Designing a minibinder against the dehydratase FabZ

Our target is the archaeal 3-hydroxyacyl-ACP dehydratase FabZ: MRKIDDLKDEKGCLDMNALKQIIPYEYPFLMIDRVEILEKNKIVAIKNVTANEEFFKGHFAGFPIMPGALIVEGMGQAGTLLVRYNLENHYEKDVLAYKIREAKFKEPVFPGMQIKYELALMGQDERGAMLTAVASVNGKEVAEAQMMLAVVSRRDFRSKYSPVYK

We start from this 63-residue minibinder: SEINEEIERLKKEARRLFDELMEILFGGTGTEEEADALEKKQWALAQEIMKLMKKAGRNDSVF

The two are predicted to dock like this:
Amino acid sequence: MRKIDDLKDEKGCLDMNALKQIIPYEYPFLMIDRVEILEKNKIVAIKNVTANEEFFKGHFAGFPIMPGALIVEGMGQAGTLLVRYNLENHYEKDVLAYKIREAKFKEPVFPGMQIKYELALMGQDERGAMLTAVASVNGKEVAEAQMMLAVVSRRDFRSKYSPVYK
Amino acid sequence: SEINEEIERLKKEARRLFDELMEILFGGTGTEEEADALEKKQWALAQEIMKLMKKAGRNDSVF
Repeated sequence: MRKIDDLKDEKGCLDMNALKQIIPYEYPFLMIDRVEILEKNKIVAIKNVTANEEFFKGHFAGFPIMPGALIVEGMGQAGTLLVRYNLENHYEKDVLAYKIREAKFKEPVFPGMQIKYELALMGQDERGAMLTAVASVNGKEVAEAQMMLAVVSRRDFRSKYSPVYK
Repeated sequence: SEINEEIERLKKEARRLFDELMEILFGGTGTEEEADALEKKQWALAQEIMKLMKKAGRNDSVF
């Protein structure tokens, strides 16, 4: 398994192919396109919001606005990457949402906009992490939240919740 | 410097609160009310540390 730092390009960025090797998300549910900054204490990630997004079919009919819950999902995906960057053997872990607090949606996000996610690590150990998250468009905040993520053994978690053979 | 010494003092307190919170949440001890109180205190402390670090021109981890 490649170390996360080895997946960075010459500018220290992670492209889509690098992201897919680190976090267990795929399109259309992958809600970040690249990482511009990844340090021990912070991440800056980018999402390009296009008219082709499947969620615009239903949200809302005739009036496309990115769902606030999916903006928070993008925060979570950037957050799990930052948490994984600080873990030994991160591929052996699942990083799960534990609590999302103080989510505020200040401005709508429309097709054609680019979201910048900025997350800061407030605390982490082998069991969990606390992060702040801000999403902005053209330098103006569109959403913010406080996030708590749990870190669990992938094998133990998935075996506990595996479907029972019937 | 005085601001850097205050930052380090607050970081030590933040680490102590975080460890206690993690024991309640994931270590099978304490109550949900105790966890909520510690969580709010931790968020407030983290915000204070971030504010001081910005004044001092620092961007290192809160913990």

All the structures and binding effects here are predicted by computation, and none has been measured.

The first variant, W43K with Q47F, is predicted to be a stronger binder than the starting design. Both replacements sit in helix 2. The lysine keeps the tryptophan's contacts with target M122 and Q146 but gives up M130, L131 and T132, while the new phenylalanine takes over T132. That may make up for the lost ring, though we cannot separate the two effects. This variant becomes the parent, the design we build on.

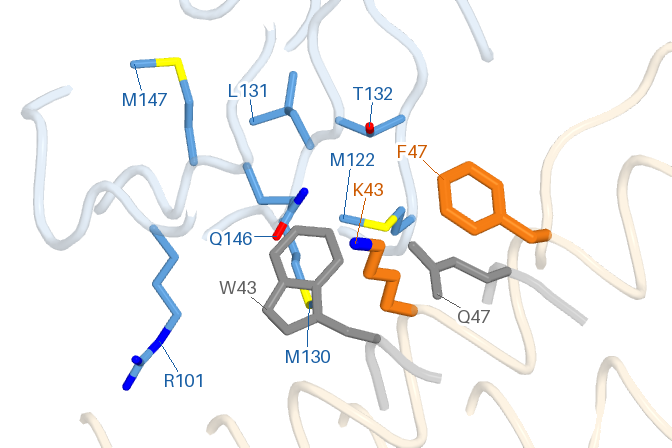
W43K and Q47F, with old side chains in gray, new ones in orange, and target residues including M122, T132 and Q146 in blue. The close-ups each come from a single predicted structure, whose polar contacts are dashed; only those that persist from model to model count as bonds in the text.

Given D19E and E39D, the model expects greatly diminished binding. In the parent, D19 lies near the target's similarly charged D125, and E39 forms salt bridges with target K99 and R101. Both replacements preserve charge, yet the variant cannot be placed reliably on the target, so we have no new contacts to explain why.

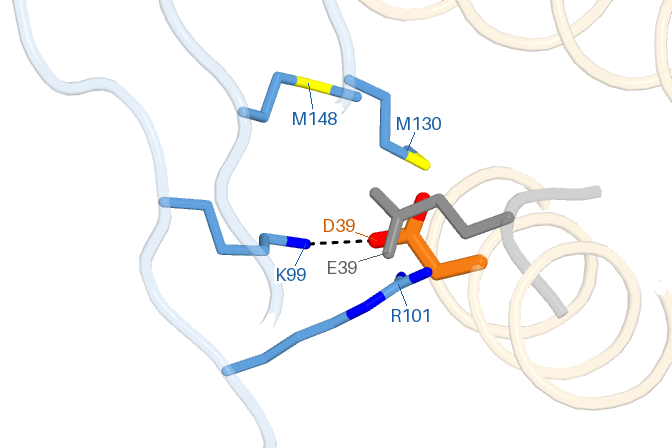
The site of E39D, with target K99, R101, M130 and M148.

Combining L25M with D60G seems to hurt predicted binding badly. In helix 1, methionine meets target Y98 and M148 just as leucine does, and in the binder's tail loop, glycine makes a backbone hydrogen bond to target N41. The contacts explain little, although both replacements add flexibility, which may be costly.

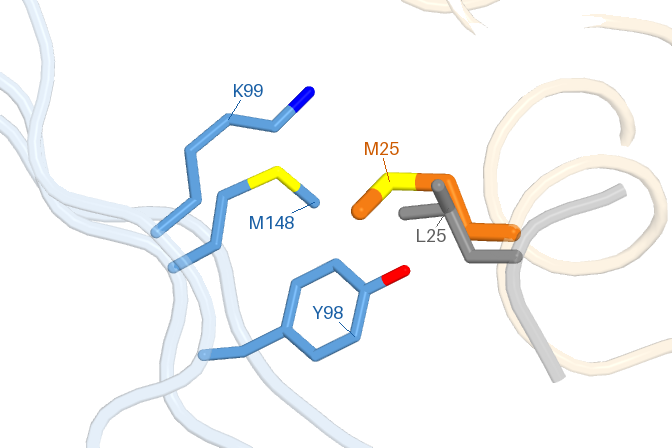
L25M beside target Y98, K99 and M148.

When you put M22H, D36W and S61T into the binder, predicted affinity falls. Histidine leaves target G128 and M148 to hydrogen-bond with R127, and threonine rests against target K40. Tryptophan lies against target R101 and E102, but cannot make the aspartate's salt bridges to K99 and R101, plausibly a poor trade beside two positive charges.

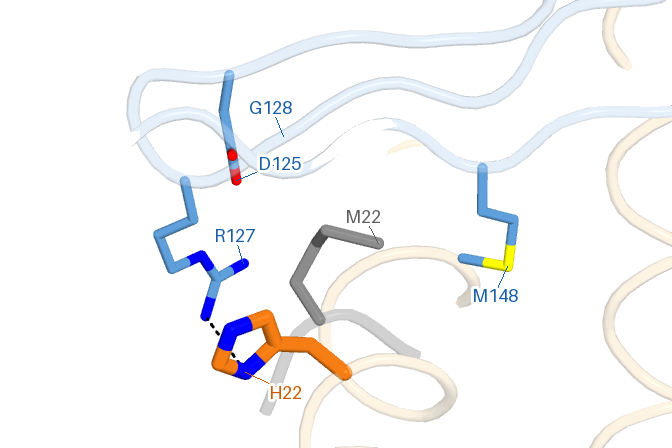
M22H among target D125, R127, G128 and M148.

The variant with F47D and F63L is modelled as a weaker binder than the parent. Aspartate loses the ring's contact with target T132, while leucine, at the tip of the tail, keeps target G123 and adds M122. Suspicion therefore falls on position 47, where a charge replaces a hydrophobic surface.

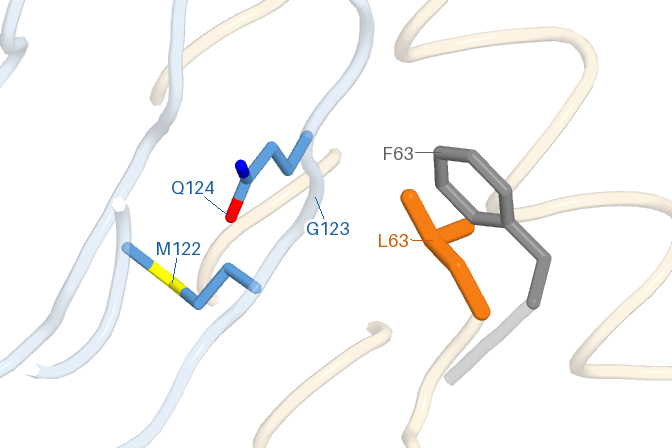
F63L near target M122, G123 and Q124.

With L25E, M53L and F63L, we can expect improved binding. Glutamate keeps the contacts with target Y98 and M148, and adds hydrogen bonds to Y98 and a salt bridge to K99. It appears to suit a spot where hydrophobic surface adjoins positive charge. Binder L53 only grazes target N41, and binder L63 stays against target G123. Glutamate is the tempting explanation, but it is not tested alone, and all three pass into the new parent.

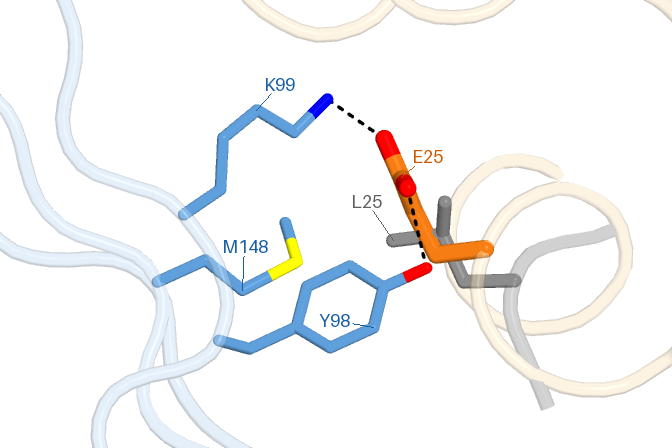
L25E with target Y98, K99 and M148.

The set F18M, E23D and K43A seems to do great harm, leaving no trustworthy predicted complex. In the parent, F18 covers the target strand from G123 to D125, E23 pairs with target R127, and K43 touches target M122 and T132. Trimming side chains on both helices may remove too much support at once.

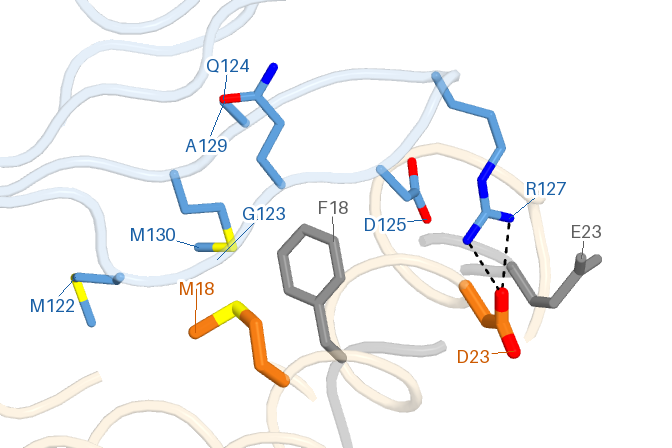
The sites of F18M and E23D, with target G123, Q124, D125 and R127.

Put in E39K, K43M and F47S, and computed affinity drops. Position 39 now brings a positive charge up to target K99 and R101, so repulsion probably replaces attraction. Methionine keeps contact with target M122, but the small serine loses the ring's hold on target A120 and M122.

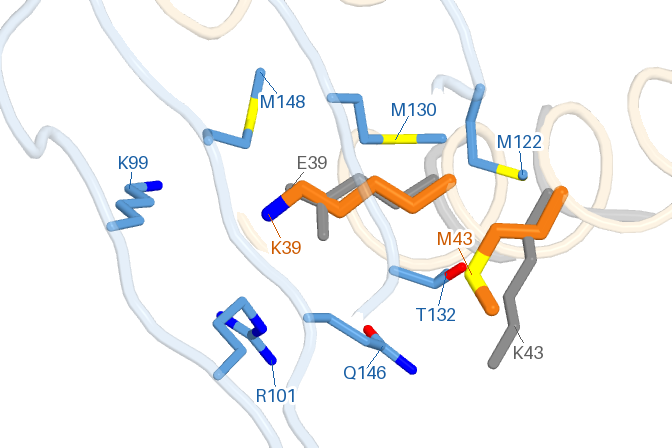
E39K and K43M, with target K99, R101, M122 and Q146.

The M50T and V62W variant is a weaker predicted binder than the parent. The shorter threonine no longer reaches target N41 and A120. Tryptophan finds target L121 and M122, but the backbone hydrogen bonds from binder positions 60 and 62 to target N41 disappear. The added bulk apparently does not repay those losses.

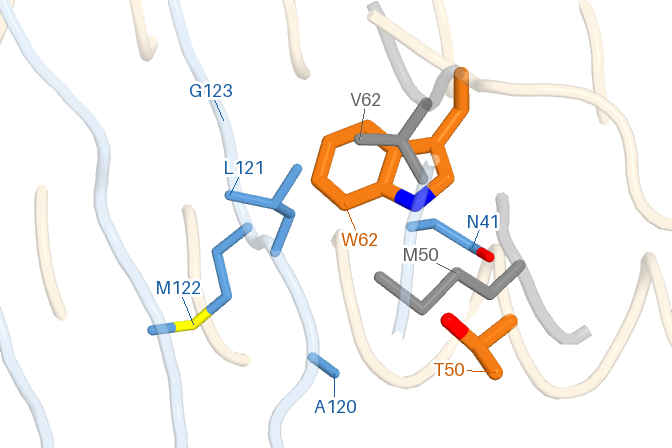
V62W and M50T near target N41, A120, L121 and M122.

Given F26Y, E39M and A46V, the model expects essentially unaltered binding. Tyrosine stays on target Y98 and hydrogen-bonds to the L149 backbone, while valine remains on target M122. Methionine gives up the salt bridges at position 39 and lies against target M122 and M130. Gains and losses may simply cancel, and we keep the parent.

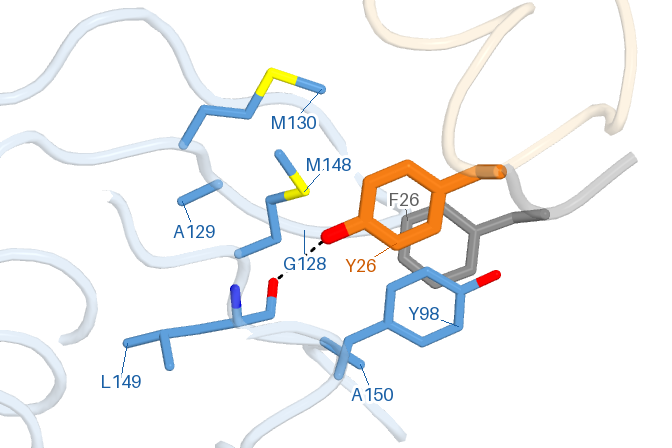
F26Y with target Y98, M130, L149 and A150.

Pairing F26L with M50E looks very damaging in the prediction. Leucine touches the same target residues as phenylalanine, namely Y98, R127, M148 and A150, though perhaps less snugly. Glutamate loses target N41 and A120, which suggests that position 50 is better served by a nonpolar side chain.

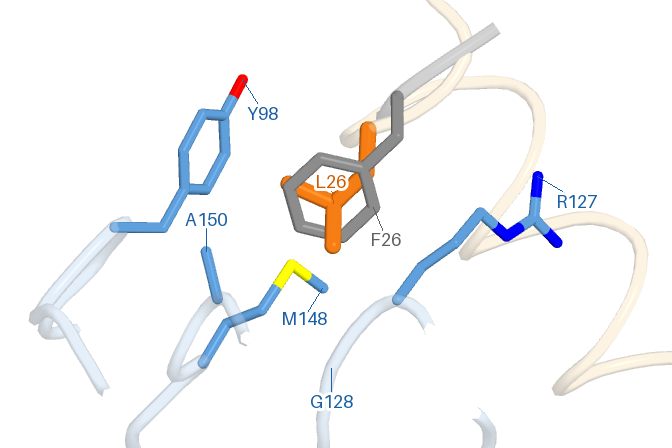
F26L against target Y98, R127, M148 and A150.

When you introduce R15E, E23R and F47L, modelled affinity falls. Position 15 has little contact to lose. Arginine at 23 cannot keep the salt bridge to target R127, which pairs with binder D19 instead. Leucine at 47 falls away from target A120 and M122, so hydrophobicity without the ring's reach may not be enough there.

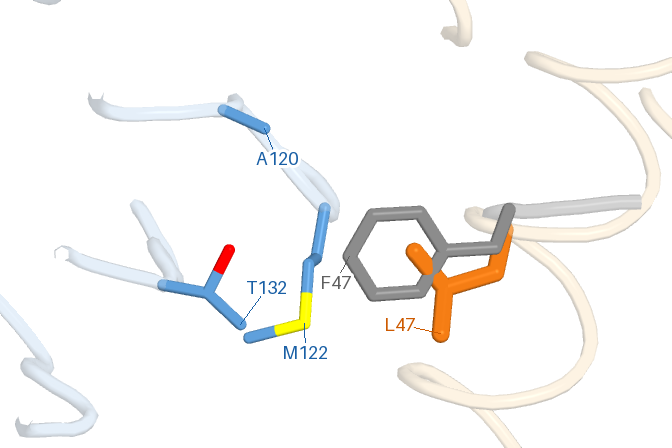
F47L near target A120, M122 and T132.

The variant carrying F18L, M22Y and F26Y is predicted to bind far more weakly than the parent. Binder Y22 gains hydrogen bonds to the target backbone at G128 and A129. However, leucine loses target D125, and binder Y26 retains only target Y98. New hydrogen bonds, we see, do not guarantee a better design.

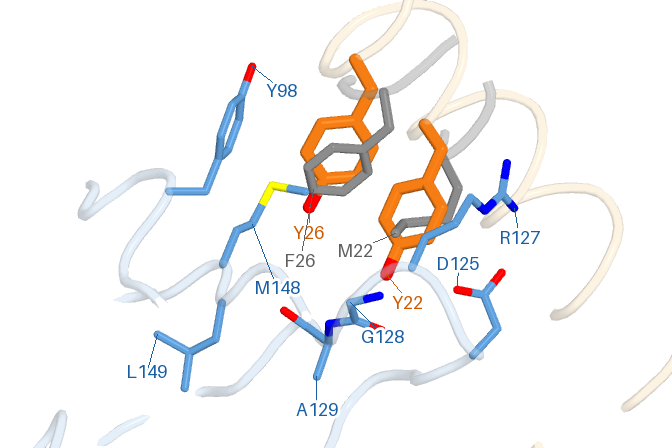
M22Y and F26Y, with target Y98, R127, G128 and A129.

Given E39A and M50L, the model expects improved binding. Alanine surrenders the salt bridges to target K99 and R101 but still touches R101 and M130, and binder E25 now pairs with R101 as well. With binder E32 and D36 also serving that patch, an acid at 39 may be surplus. Leucine keeps position 50 against target N41. Either replacement could be responsible, and both enter the new parent.

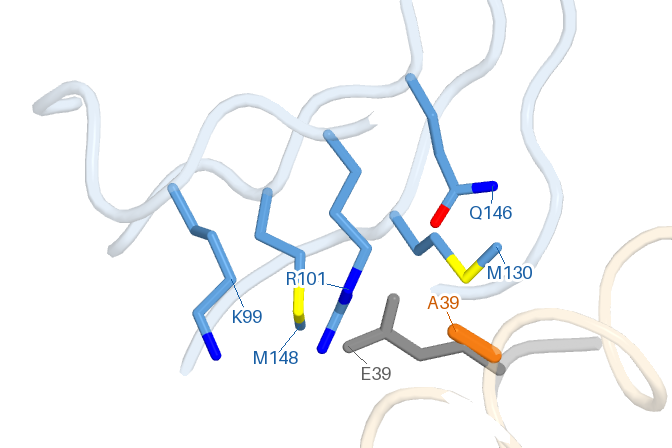
E39A beside target K99, R101 and M130.

The E25M and F26R changes seem to hurt predicted binding. Methionine still lies on target Y98 and M148, but loses the backbone hydrogen bond to Y98 and the salt bridges to K99 and R101. Arginine abandons the ring's contacts and sits near target R127, where the like charges probably repel.

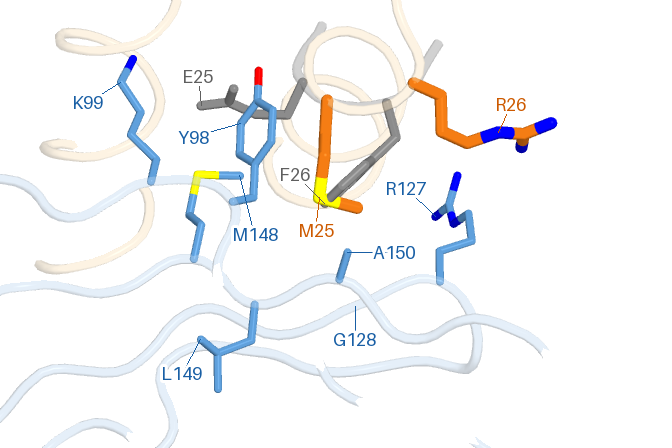
E25M and F26R, with target Y98, K99, R127 and M148.

When you put in E23Q, F26P and E32W, predicted affinity falls sharply. Glutamine loses the salt bridge to target R127, and tryptophan merely leans on target K99 where glutamate pairs with K99 and R101. Proline makes no lasting contact and, lacking a backbone NH, may also disturb helix 1.

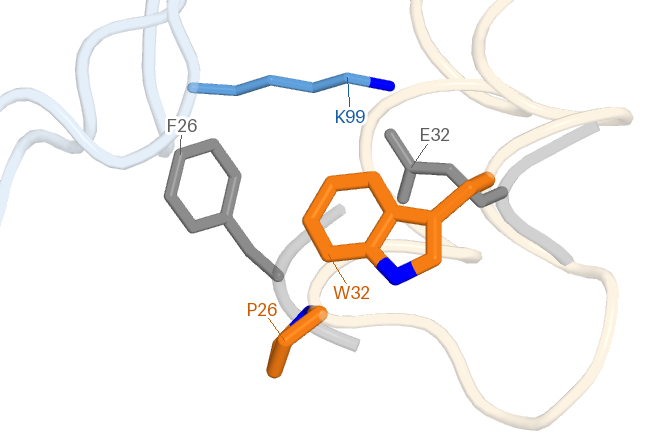
F26P and E32W with target K99, the old binder overlaid on the new pose.

The F18Y, K43H and L50Y variant is computed to be a much weaker binder than the parent. Binder Y18 hydrogen-bonds to the backbone of target Q124, histidine leaves target M122 and T132 for E144 and Q146, and binder Y50 loses target N41. The whole binder shifts, perhaps because these rings do not fit the parent's arrangement.

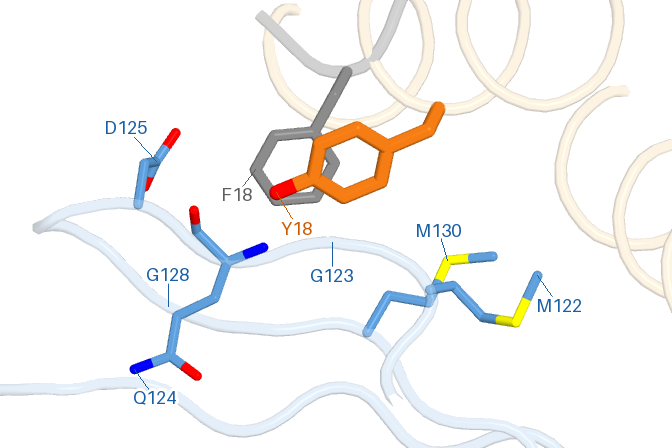
F18Y beside target M122, G123, Q124 and M130.

With D36E and A46Q, expected binding is greatly diminished. Glutamate preserves the salt bridge to target R101, and glutamine still touches target M122. But binder A39 loses target M130, and binder K43 loses target M122 and T132. One reading is that glutamine is too large here and nudges helix 2 out of place.

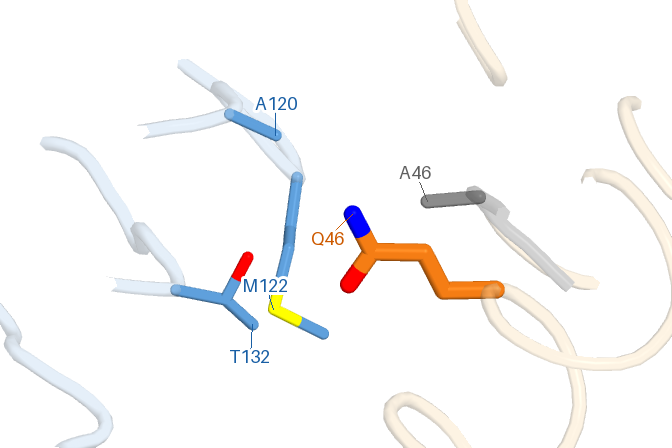
A46Q near target A120, M122 and T132.

Together, R15N and L63V seem to hurt predicted binding severely. Asparagine loses a glancing contact with target Q124 and D125, and valine moves from target G123 to M122. Binder Q42 meanwhile loses target M130, and binder K43 loses target M122 and T132. The small local changes do not readily explain so large an effect, and the parent stands.

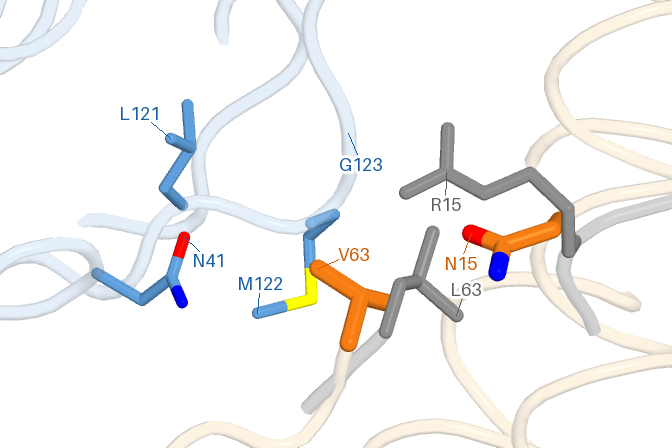
L63V and R15N with target N41, L121, M122 and G123, the old binder overlaid on the new pose.

The best design overall carries L25E, E39A, W43K, Q47F, M50L, M53L and F63L. Its interface is confidently modelled, and it is predicted to bind far better than the starting design: SEINEEIERLKKEARRLFDELMEIEFGGTGTEEEADALAKKQKALAFEILKLLKKAGRNDSVL

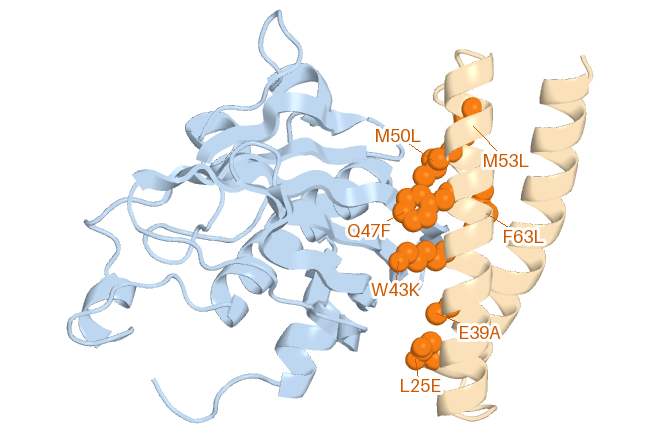
The final complex, with the target in pale blue, the binder in pale orange, and side chains that differ from the start as orange spheres.

So what does this target want? Our replacements come in groups, so each preference is an inference. On helix 1, the predictions favor phenylalanine at 18 over target G123 to D125, methionine at 22 beside target G128, and an aromatic ring at 26, preferably phenylalanine, against target Y98. They favor acids facing the target's positive charges: binder E23 toward R127, and binder E25, E32 and D36 toward the K99 and R101 patch. Position 39 can do without its acid, and alanine serves well.

Around target M122, the predictions favor lysine at binder position 43, a small residue at 46 and phenylalanine at 47. Leucine at 50 and the tail's backbone at 60 and 62 then hold target N41. They disfavor positive charges at binder positions 23, 26 and 39, proline at 26, losing the ring at 47, and polar or aromatic replacements at 50.